# Design review of a nanobody against Aspergillus eIF4E

The target was Aspergillus eIF4E, the translation initiation factor that recognizes the mRNA cap.

Target sequence: MSVPKLHVNDQSPIRDDNSPTQKATESPSSSTRKSLHQNILGKLRPLPLQYHWTVWYDKHSESTEYDNRLYVLHEDVADIATFYRVYNNYPWDKIRLRDSVHIFRKGVRPVWEDPENLKGGCWKFRVPKNKAQEFFHEIAILCMANEFQAALEKEHDHVLGVSTSVRFNSHMISVWNKMGANERSIKILERTIIDRLSPELRPTSSGSNSYFYKRHDENDGYQEAVAASVSH

Starting nanobody: QVQLQESGGGLVQAGGSLRLSCAASGTTISKNEAGWYRQAPGKEREFVATISPEGTTNYADSVKGRFTISRDNAKNTVYLQMNSLKPEDTAVYYCAVDDLYNGEKIYWGQGTQVTVSS

This is the structural model for those sequences.
């Protein structure tokens, strides 16, 4: 089962002019989130990002341990132009069932057993497929613009990355923080995510399954993953 | 501990109908996303139908109007009513449950063969 390829990691040639393009696929953010994202993008364009980020593809493996699960889609995202070259050229609709894409701090692997993740957790959002791409786009921008990190400063917590994972009728979109036992930090992060999302993307209060927090150590397989990483 | 037990497959002539059932234990059908996938020989497993916790259904274009997914929460069971069957519907049909909280795992049944003769 092949990994959907990113076609922008080389210097993609400029398109021939006058080719018909479907501009709606390029910029879901250009027409729908003008008040929040335009302010954030305006601040980001002239400056490098506060942190460097790596974009990963995480291939779901049912214990076929011989294959590497993680593939780097782009090693170093350090400014908004580079992010949009990746974002606009990745076939998000081709991510396979159970596979994930992660945007993580450079130097931190998007796995529970990474030293930065050992005591961490995620806010996890079940997002309908027709809203998932827009939701992940806003979450990614907020993350890279340091909006989540700034909110957690007094708690000394860190947002290490964000993920989108494909499920049956939804995506599971996750925001990873370092301190999974810090209740104040977790609550501040929740409020920040909800308040900064565009109103049409905010979870409704219906159903206990729209979003929840889960520590990494609450997942099946956590102890095995950590044990395997220590043994070598 | 999650077990999905499928039944209702078999041989049927084109134009006929079958009803597949999937009884679940160790997970609650009504609280999770559930669905049916199928795999024909030499092809990848493909989406057929899903039902969300809210009851929203989705279907592959190739089966819309012919197949209906439903569930019975009291029996913890998911159904696929397949009408107007065609030879290209021949495949092994798999029940699946996406238990979003318990380890982000999708649980699969062992599959039931559906064969549609022309």
């Amino acid at each position: 089962m092949s990994v959907p390829k990113l076609h922008v990691n080389d210097q993609s040639p400029i398109r021939d002019d006058n080719s018909p393009t479907q501009k709606a696929t390029e910029s879901p953010s250009s027409s729908t989130r003008k008040s929040l994202h335009q302010n954030i993008l305006g601040k980001l364009r002239p400056l490098p990002l506060q942190y460097h980020w790596t974009v990963w593809y995480d291939k779901h493996s049912e214990s076929t341990e011989y294959d590497n699960r993680l593939y780097v889609l782009h090693e170093d995202v350090a400014d908004i132009a580079t992010f949009y070259r990746v974002y606009n050229n990745y076939p998000w609709d081709k991510i396979r069932l159970r596979d994930s894409v992660h945007i993580f701090r450079k130097g931190v692997r998007p796995v529970w057993e990474d030293p930065e993740n050992l005591k961490g957790g995620c806010w996890k959002f079940r997002v309908p497929k027709n809203k998932a791409q827009e939701f992940f786009h806003e979450i990614a921008i907020l993350c890279m613009a340091n909006e989540f990190q700034a909110a957690l400063e007094k708690e000394h917590d860190h947002v290490l990355g964000v993920s989108t994972s494909v499920r049956f009728n939804s995506h599971m979109i996750s925001v990873w923080n370092k301190m999974g036992a810090n209740e104040r930090s977790i609550k501040i992060l929740e409020r920040t995510i909800i308040d900064r999302l565009s109103p049409e993307l905010r979870p409704t209060s219906s159903g206990s399954n729209s979003y929840f927090y889960k520590r990494h150590d609450e997942n099946d397989g956590y102890q095995e993953a950590v044990a395997a990483s220590v043994s070598h | 501990q999650v077990q999905l037990q499928e039944s209702g497959g078999g041989l049927v002539q084109a134009g006929g109908s079958l009803r597949l059932s999937c009884a679940a234990s160790g997970t609650t059908i009504s609280k999770n996303e559930a669905g049916w996938y199928r795999q024909a020989p030499g092809k990848e497993r493909e989406f057929v139908a899903t039902i969300s916790p809210e009851g929203t259904t989705n279907y592959a274009d190739s089966v819309k109007g012919r197949f209906t997914i439903s569930r019975d929460n009291a029996k913890n069971t998911v159904y696929l009513q397949m009408n107007s069957l065609k030879p290209e519907d021949t495949a092994v049909y798999y029940c699946a449950v996406d238990d979003l909280y318990n380890g982000e795992k999708i649980y699969w049944g062992q599959g039931t063969q559906v064969t549609v003769s022309s």

The site spanned target strands bearing Arg98, Lys124, Arg126, Met172, Phe212 and Lys214, and neighbouring loops that included Arg167, Phe168 and Asn169. Numbering runs sequentially along each chain, without an antibody scheme. All structures and binding effects described here were computed, and none was measured.

Round 1. T50A, in CDR2, was predicted to boost binding and became the baseline. Thr50 had rested against target Phe168 and hydrogen-bonded to Asn169, whereas alanine simply sat against Asn169. Binder Glu33 switched its hydrogen bond from the backbone of target Asn169 to the side chain and released Ser170, while binder Glu44 lost its salt bridge to target Arg96. The smaller residue may have let Asn169 settle more comfortably.

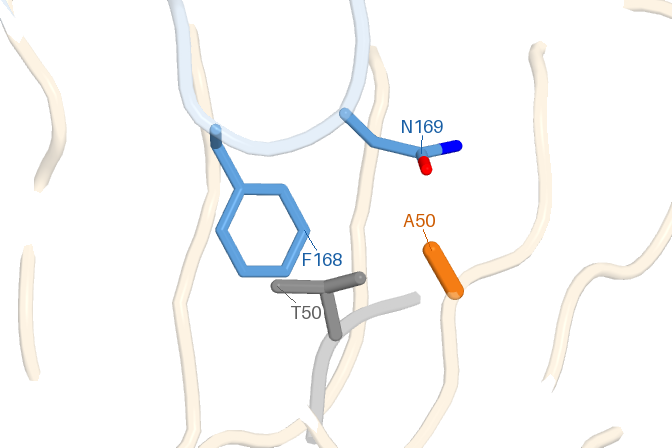
T50A beside target Phe168 and Asn169, with the old side chain gray, the new one orange and target residues blue. In every panel, a dashed line is a polar contact in that particular model; the discussion ignores those that don't recur across predictions.

Round 2. With P53A, also in CDR2, the nanobody was predicted to bind more weakly, so proline stayed. Its ring had lain against target Arg126, while alanine only grazed Asn209. Contacts recovered elsewhere, including binder Trp108 against target Leu97, apparently did not offset the loss of proline's packing or rigidity.

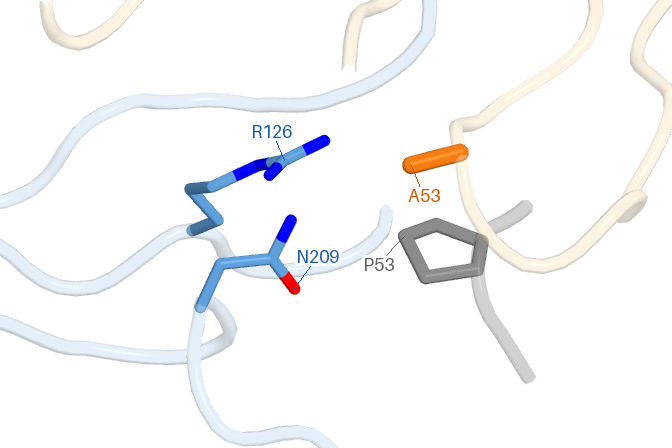
P53A with target Arg126 and Asn209.

Round 3. D98G, in CDR3, was predicted to diminish binding sharply and was dropped. Binder Asp98 had nestled against target Arg167 and Phe168, forming a salt bridge with the arginine. The glycine variant could not be placed reliably on the target, so its contacts were unknown. Lost charge, lost packing and a looser loop could all have contributed.

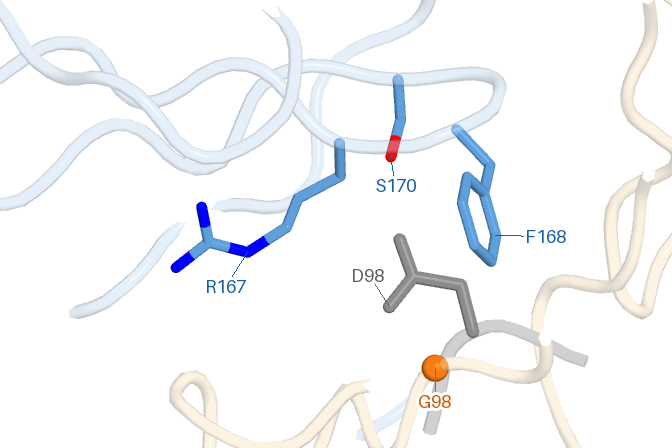
D98G with target Arg167, Phe168 and Ser170.

Round 4. D98L, at the same position, diminished predicted binding, and aspartate was retained. Leucine kept the packing against target Arg167 and Phe168 but could not form the salt bridge, and binder Glu33 rearranged its hydrogen bonds. Since glycine had fared worse still, both the bulk and the charge of aspartate probably mattered.

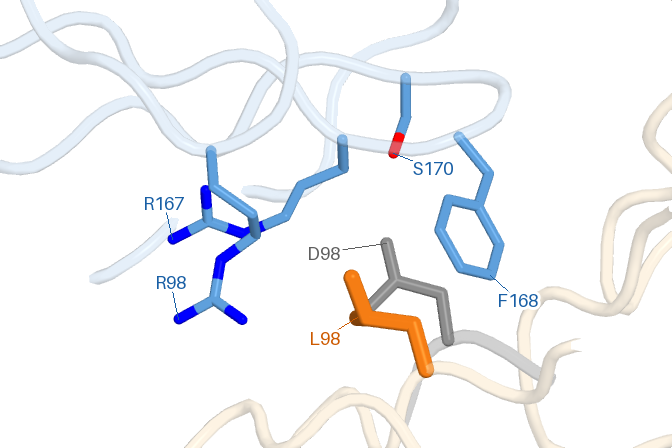
D98L with target Arg98, Arg167, Phe168 and Ser170.

Round 5. The CDR1 replacement N32G was predicted to diminish binding and was not kept. Neither residue made a lasting contact with the target, yet binder Glu33 stopped packing against target Arg126, as did binder Asp98 against target Arg167. The effect was presumably indirect, perhaps through added flexibility next to Glu33.

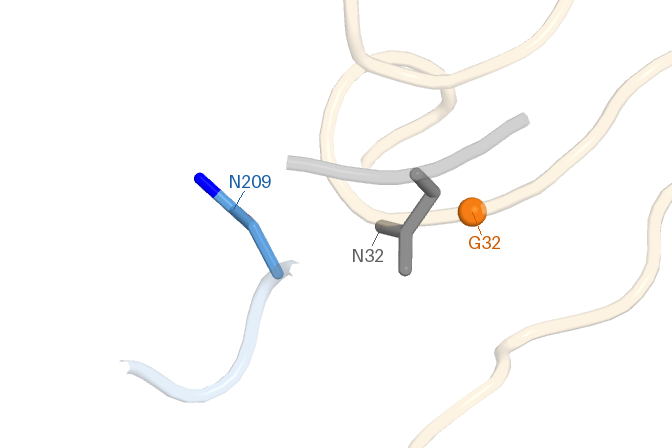
N32G with target Asn209.

Round 6. The design carrying A96V+L100Y+E104D, all in CDR3, was predicted to bind more tightly and became the baseline. Binder Val96 met target Phe168 as alanine had, with a larger nonpolar side chain. Tyr100 preserved leucine's contacts with target Arg126 and Phe212, reached Met172 and hydrogen-bonded to Arg126.

Binder Glu104 had formed salt bridges with target Lys124 and Lys214. The shorter Asp104 paired instead with target Arg98 and Arg167, and its backbone hydrogen bond moved from Arg167 to Arg98. Elsewhere, binder Phe47, Asn102 and Trp108 gained contacts with target Phe168, Lys214 and Leu97, respectively. Fuller packing and better charge pairing were both plausible reasons, but no single replacement could be credited.

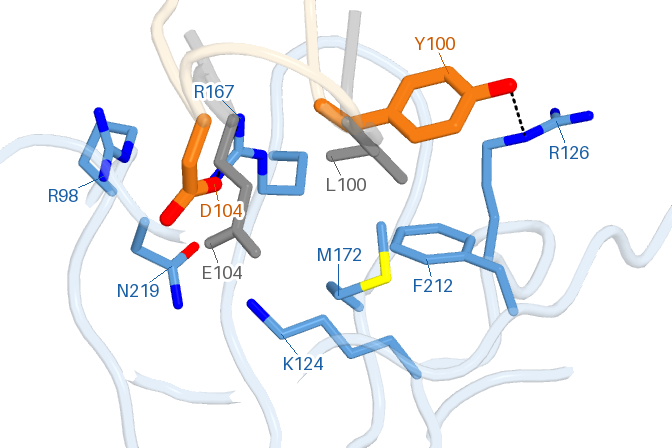
L100Y+E104D with target residues including Arg98, Lys124, Arg126, Arg167, Met172 and Phe212.

Round 7. G35R, at the end of CDR1, was predicted to diminish binding greatly and was discarded. Glycine had only brushed target Phe168, whereas arginine pressed against it, and the nanobody shifted on the target. Despite new polar contacts from CDR3, binder Tyr37 lost target Phe168 and binder Ala50 lost target Asn169. There was probably too little room for a long, charged side chain.

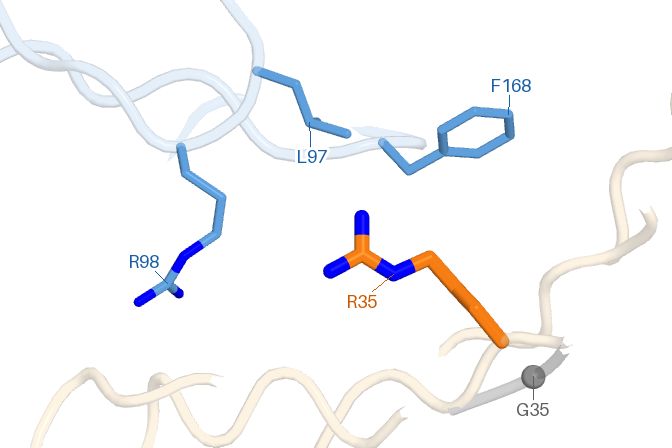
G35R with target Leu97, Arg98 and Phe168, the old binder superimposed on the new pose.

Round 8. D99E, in CDR3, left predicted binding essentially unchanged, and the baseline stood. Both acids made only glancing contact with target Arg167, so the extra length seemed to offer little. Binder Phe47 gained contact with target Asn169, while binder Asn102 lost its backbone hydrogen bond to target Lys214.

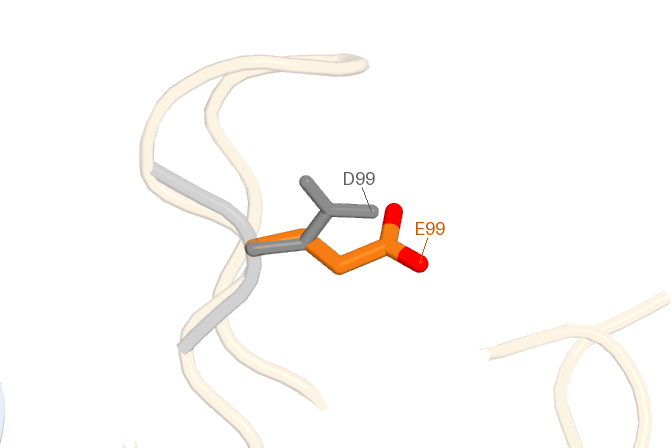
D99E, with no target residue near enough to be drawn.

Round 9. The CDR1 variant E33L was predicted to bind more weakly and was set aside. Glu33 had formed a salt bridge with target Arg126 and a hydrogen bond with Asn169. Leucine lay against target Phe168 and Asn169 but could supply neither bond, and binder Asp104 also lost its bridge to target Arg98. Nonpolar contact appeared to be a poor substitute for the carboxylate.

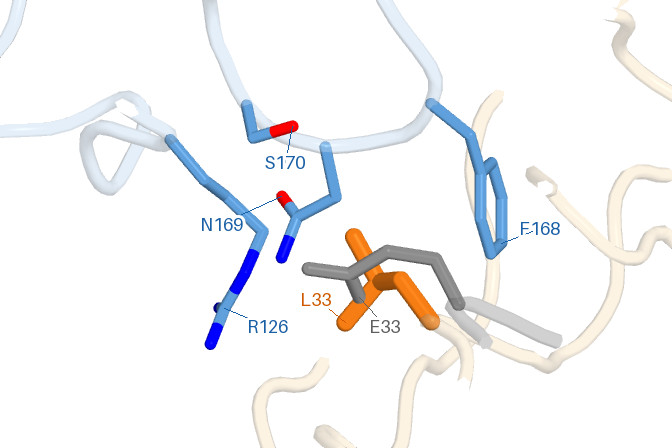
E33L with target Arg126, Phe168, Asn169 and Ser170.

Round 10. Predicted binding diminished with S52G in CDR2, so serine remained. Ser52 had skimmed target Arg126, and glycine touched Arg126 and Asn169 just as lightly, which explained little. Binder Glu33 did lose its hydrogen bond to target Asn169, suggesting that serine helped to position its neighbours.

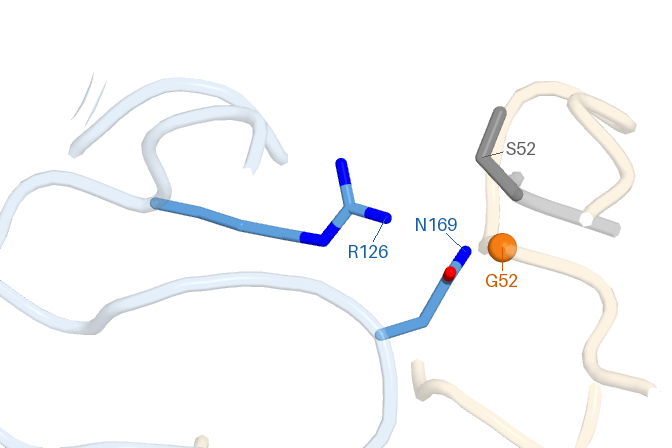
S52G with target Arg126 and Asn169.

Round 11. With A34Y in CDR1, the nanobody was predicted to bind far more weakly, and alanine was kept. Both residues were only marginally in contact with target Phe168. However, binder Glu33 lost its salt bridge and packing with target Arg126, and binder Phe47 moved from target Phe168 to Asn169. The bulky ring likely distorted the surrounding binding surface.

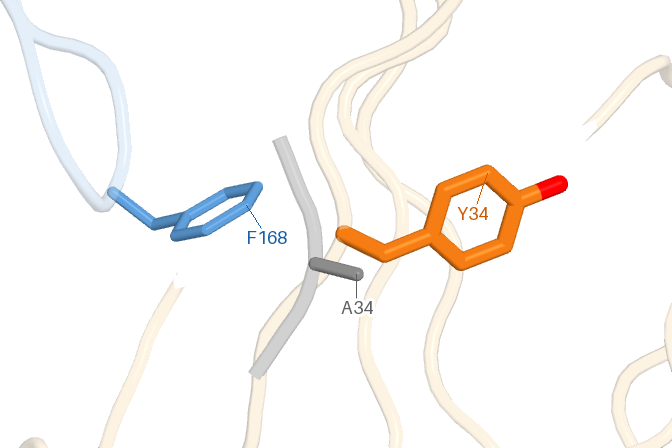
A34Y with target Phe168.

Round 12. E54V, in CDR2, was predicted to diminish binding severely and was not carried forward. Glu54 had formed a salt bridge with target Arg126 and rested against Gly207. Valine contacted target Asn209 instead, and binder Asn102 lost its backbone bond to target Lys214. As in round 9, removing an acidic partner of Arg126 was the likely cost.

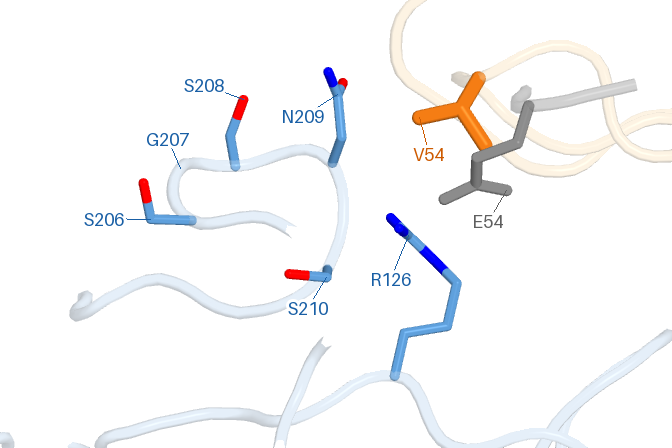
E54V with target Arg126 and the stretch from Ser206 to Ser210.

Round 13. Y101M, in CDR3, made no appreciable difference to predicted binding, so tyrosine stayed. Methionine kept both the packing against target Phe212 and the backbone hydrogen bond to Lys214, although binder Asn102, Asp104 and Ile106 lost some contact with the target. The aromatic ring therefore seemed dispensable.

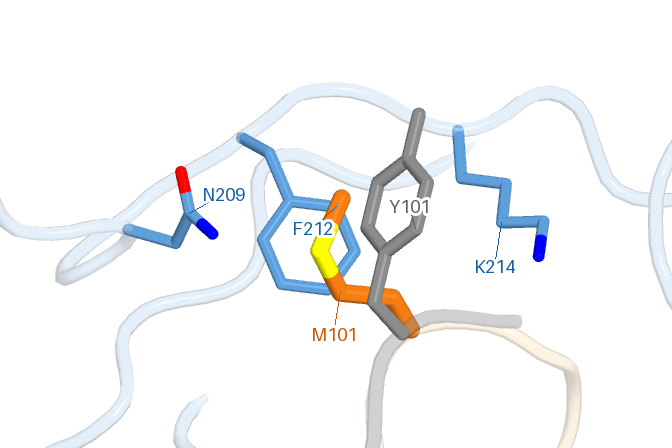
Y101M with target Asn209, Phe212 and Lys214.

Round 14. G103S, in CDR3, was predicted to boost binding and became the baseline. Serine, like glycine, scarcely reached target Asp220, so the contacts did not explain the gain. A less flexible loop was one possibility.

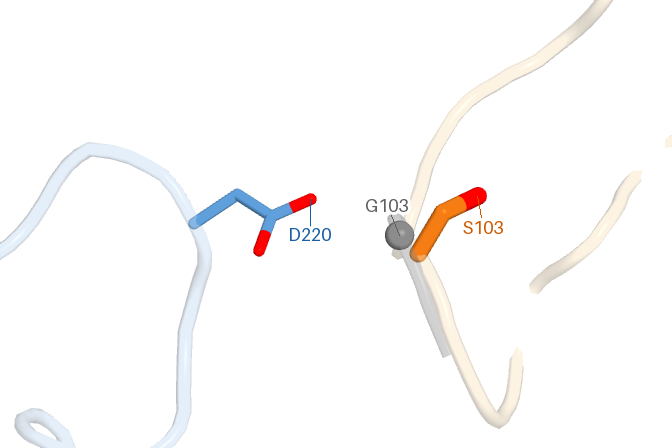
G103S with target Asp220.

The best design carried T50A+A96V+L100Y+G103S+E104D. It was predicted to bind far more tightly than the starting nanobody, and its interface was modelled with confidence.

Final nanobody: QVQLQESGGGLVQAGGSLRLSCAASGTTISKNEAGWYRQAPGKEREFVAAISPEGTTNYADSVKGRFTISRDNAKNTVYLQMNSLKPEDTAVYYCVVDDYYNSDKIYWGQGTQVTVSS

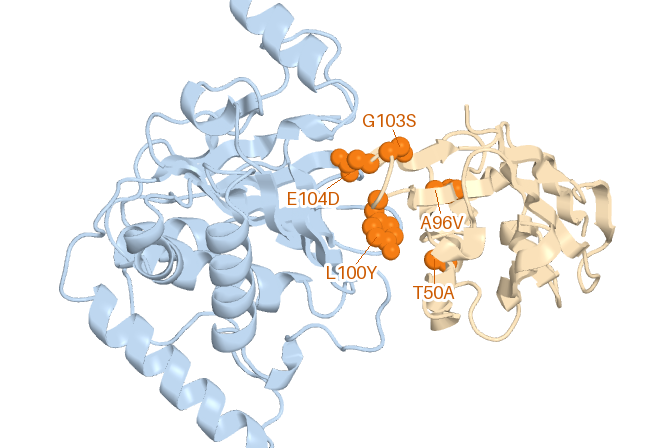
The final complex, with the target pale blue, the binder pale orange and side chains that differ from the start as orange spheres.

Overall, the predictions favored acidic side chains facing this target's basic residues. Binder Glu33 and Glu54 paired with target Arg126, binder Asp98 with target Arg167, and binder Asp104 with target Arg98, Lys124 and Arg167. They also favored a snug nonpolar surround for target Phe168, supplied by binder Tyr37, Phe47, Ala50 and Val96. Large side chains at binder positions 100 and 101 covered target Phe212, with methionine serving about as well as tyrosine at 101. Support for Val96, Tyr100 and Asp104 came only as a group.

Around these contacts, the predictions favored small residues at binder positions 34, 35 and 50, proline at 53 and serine at 103. They argued against removing the acids at 33, 54 or 98, adding bulk at 34 or 35, and introducing glycine at 32 or 52, even though those last positions hardly met the target.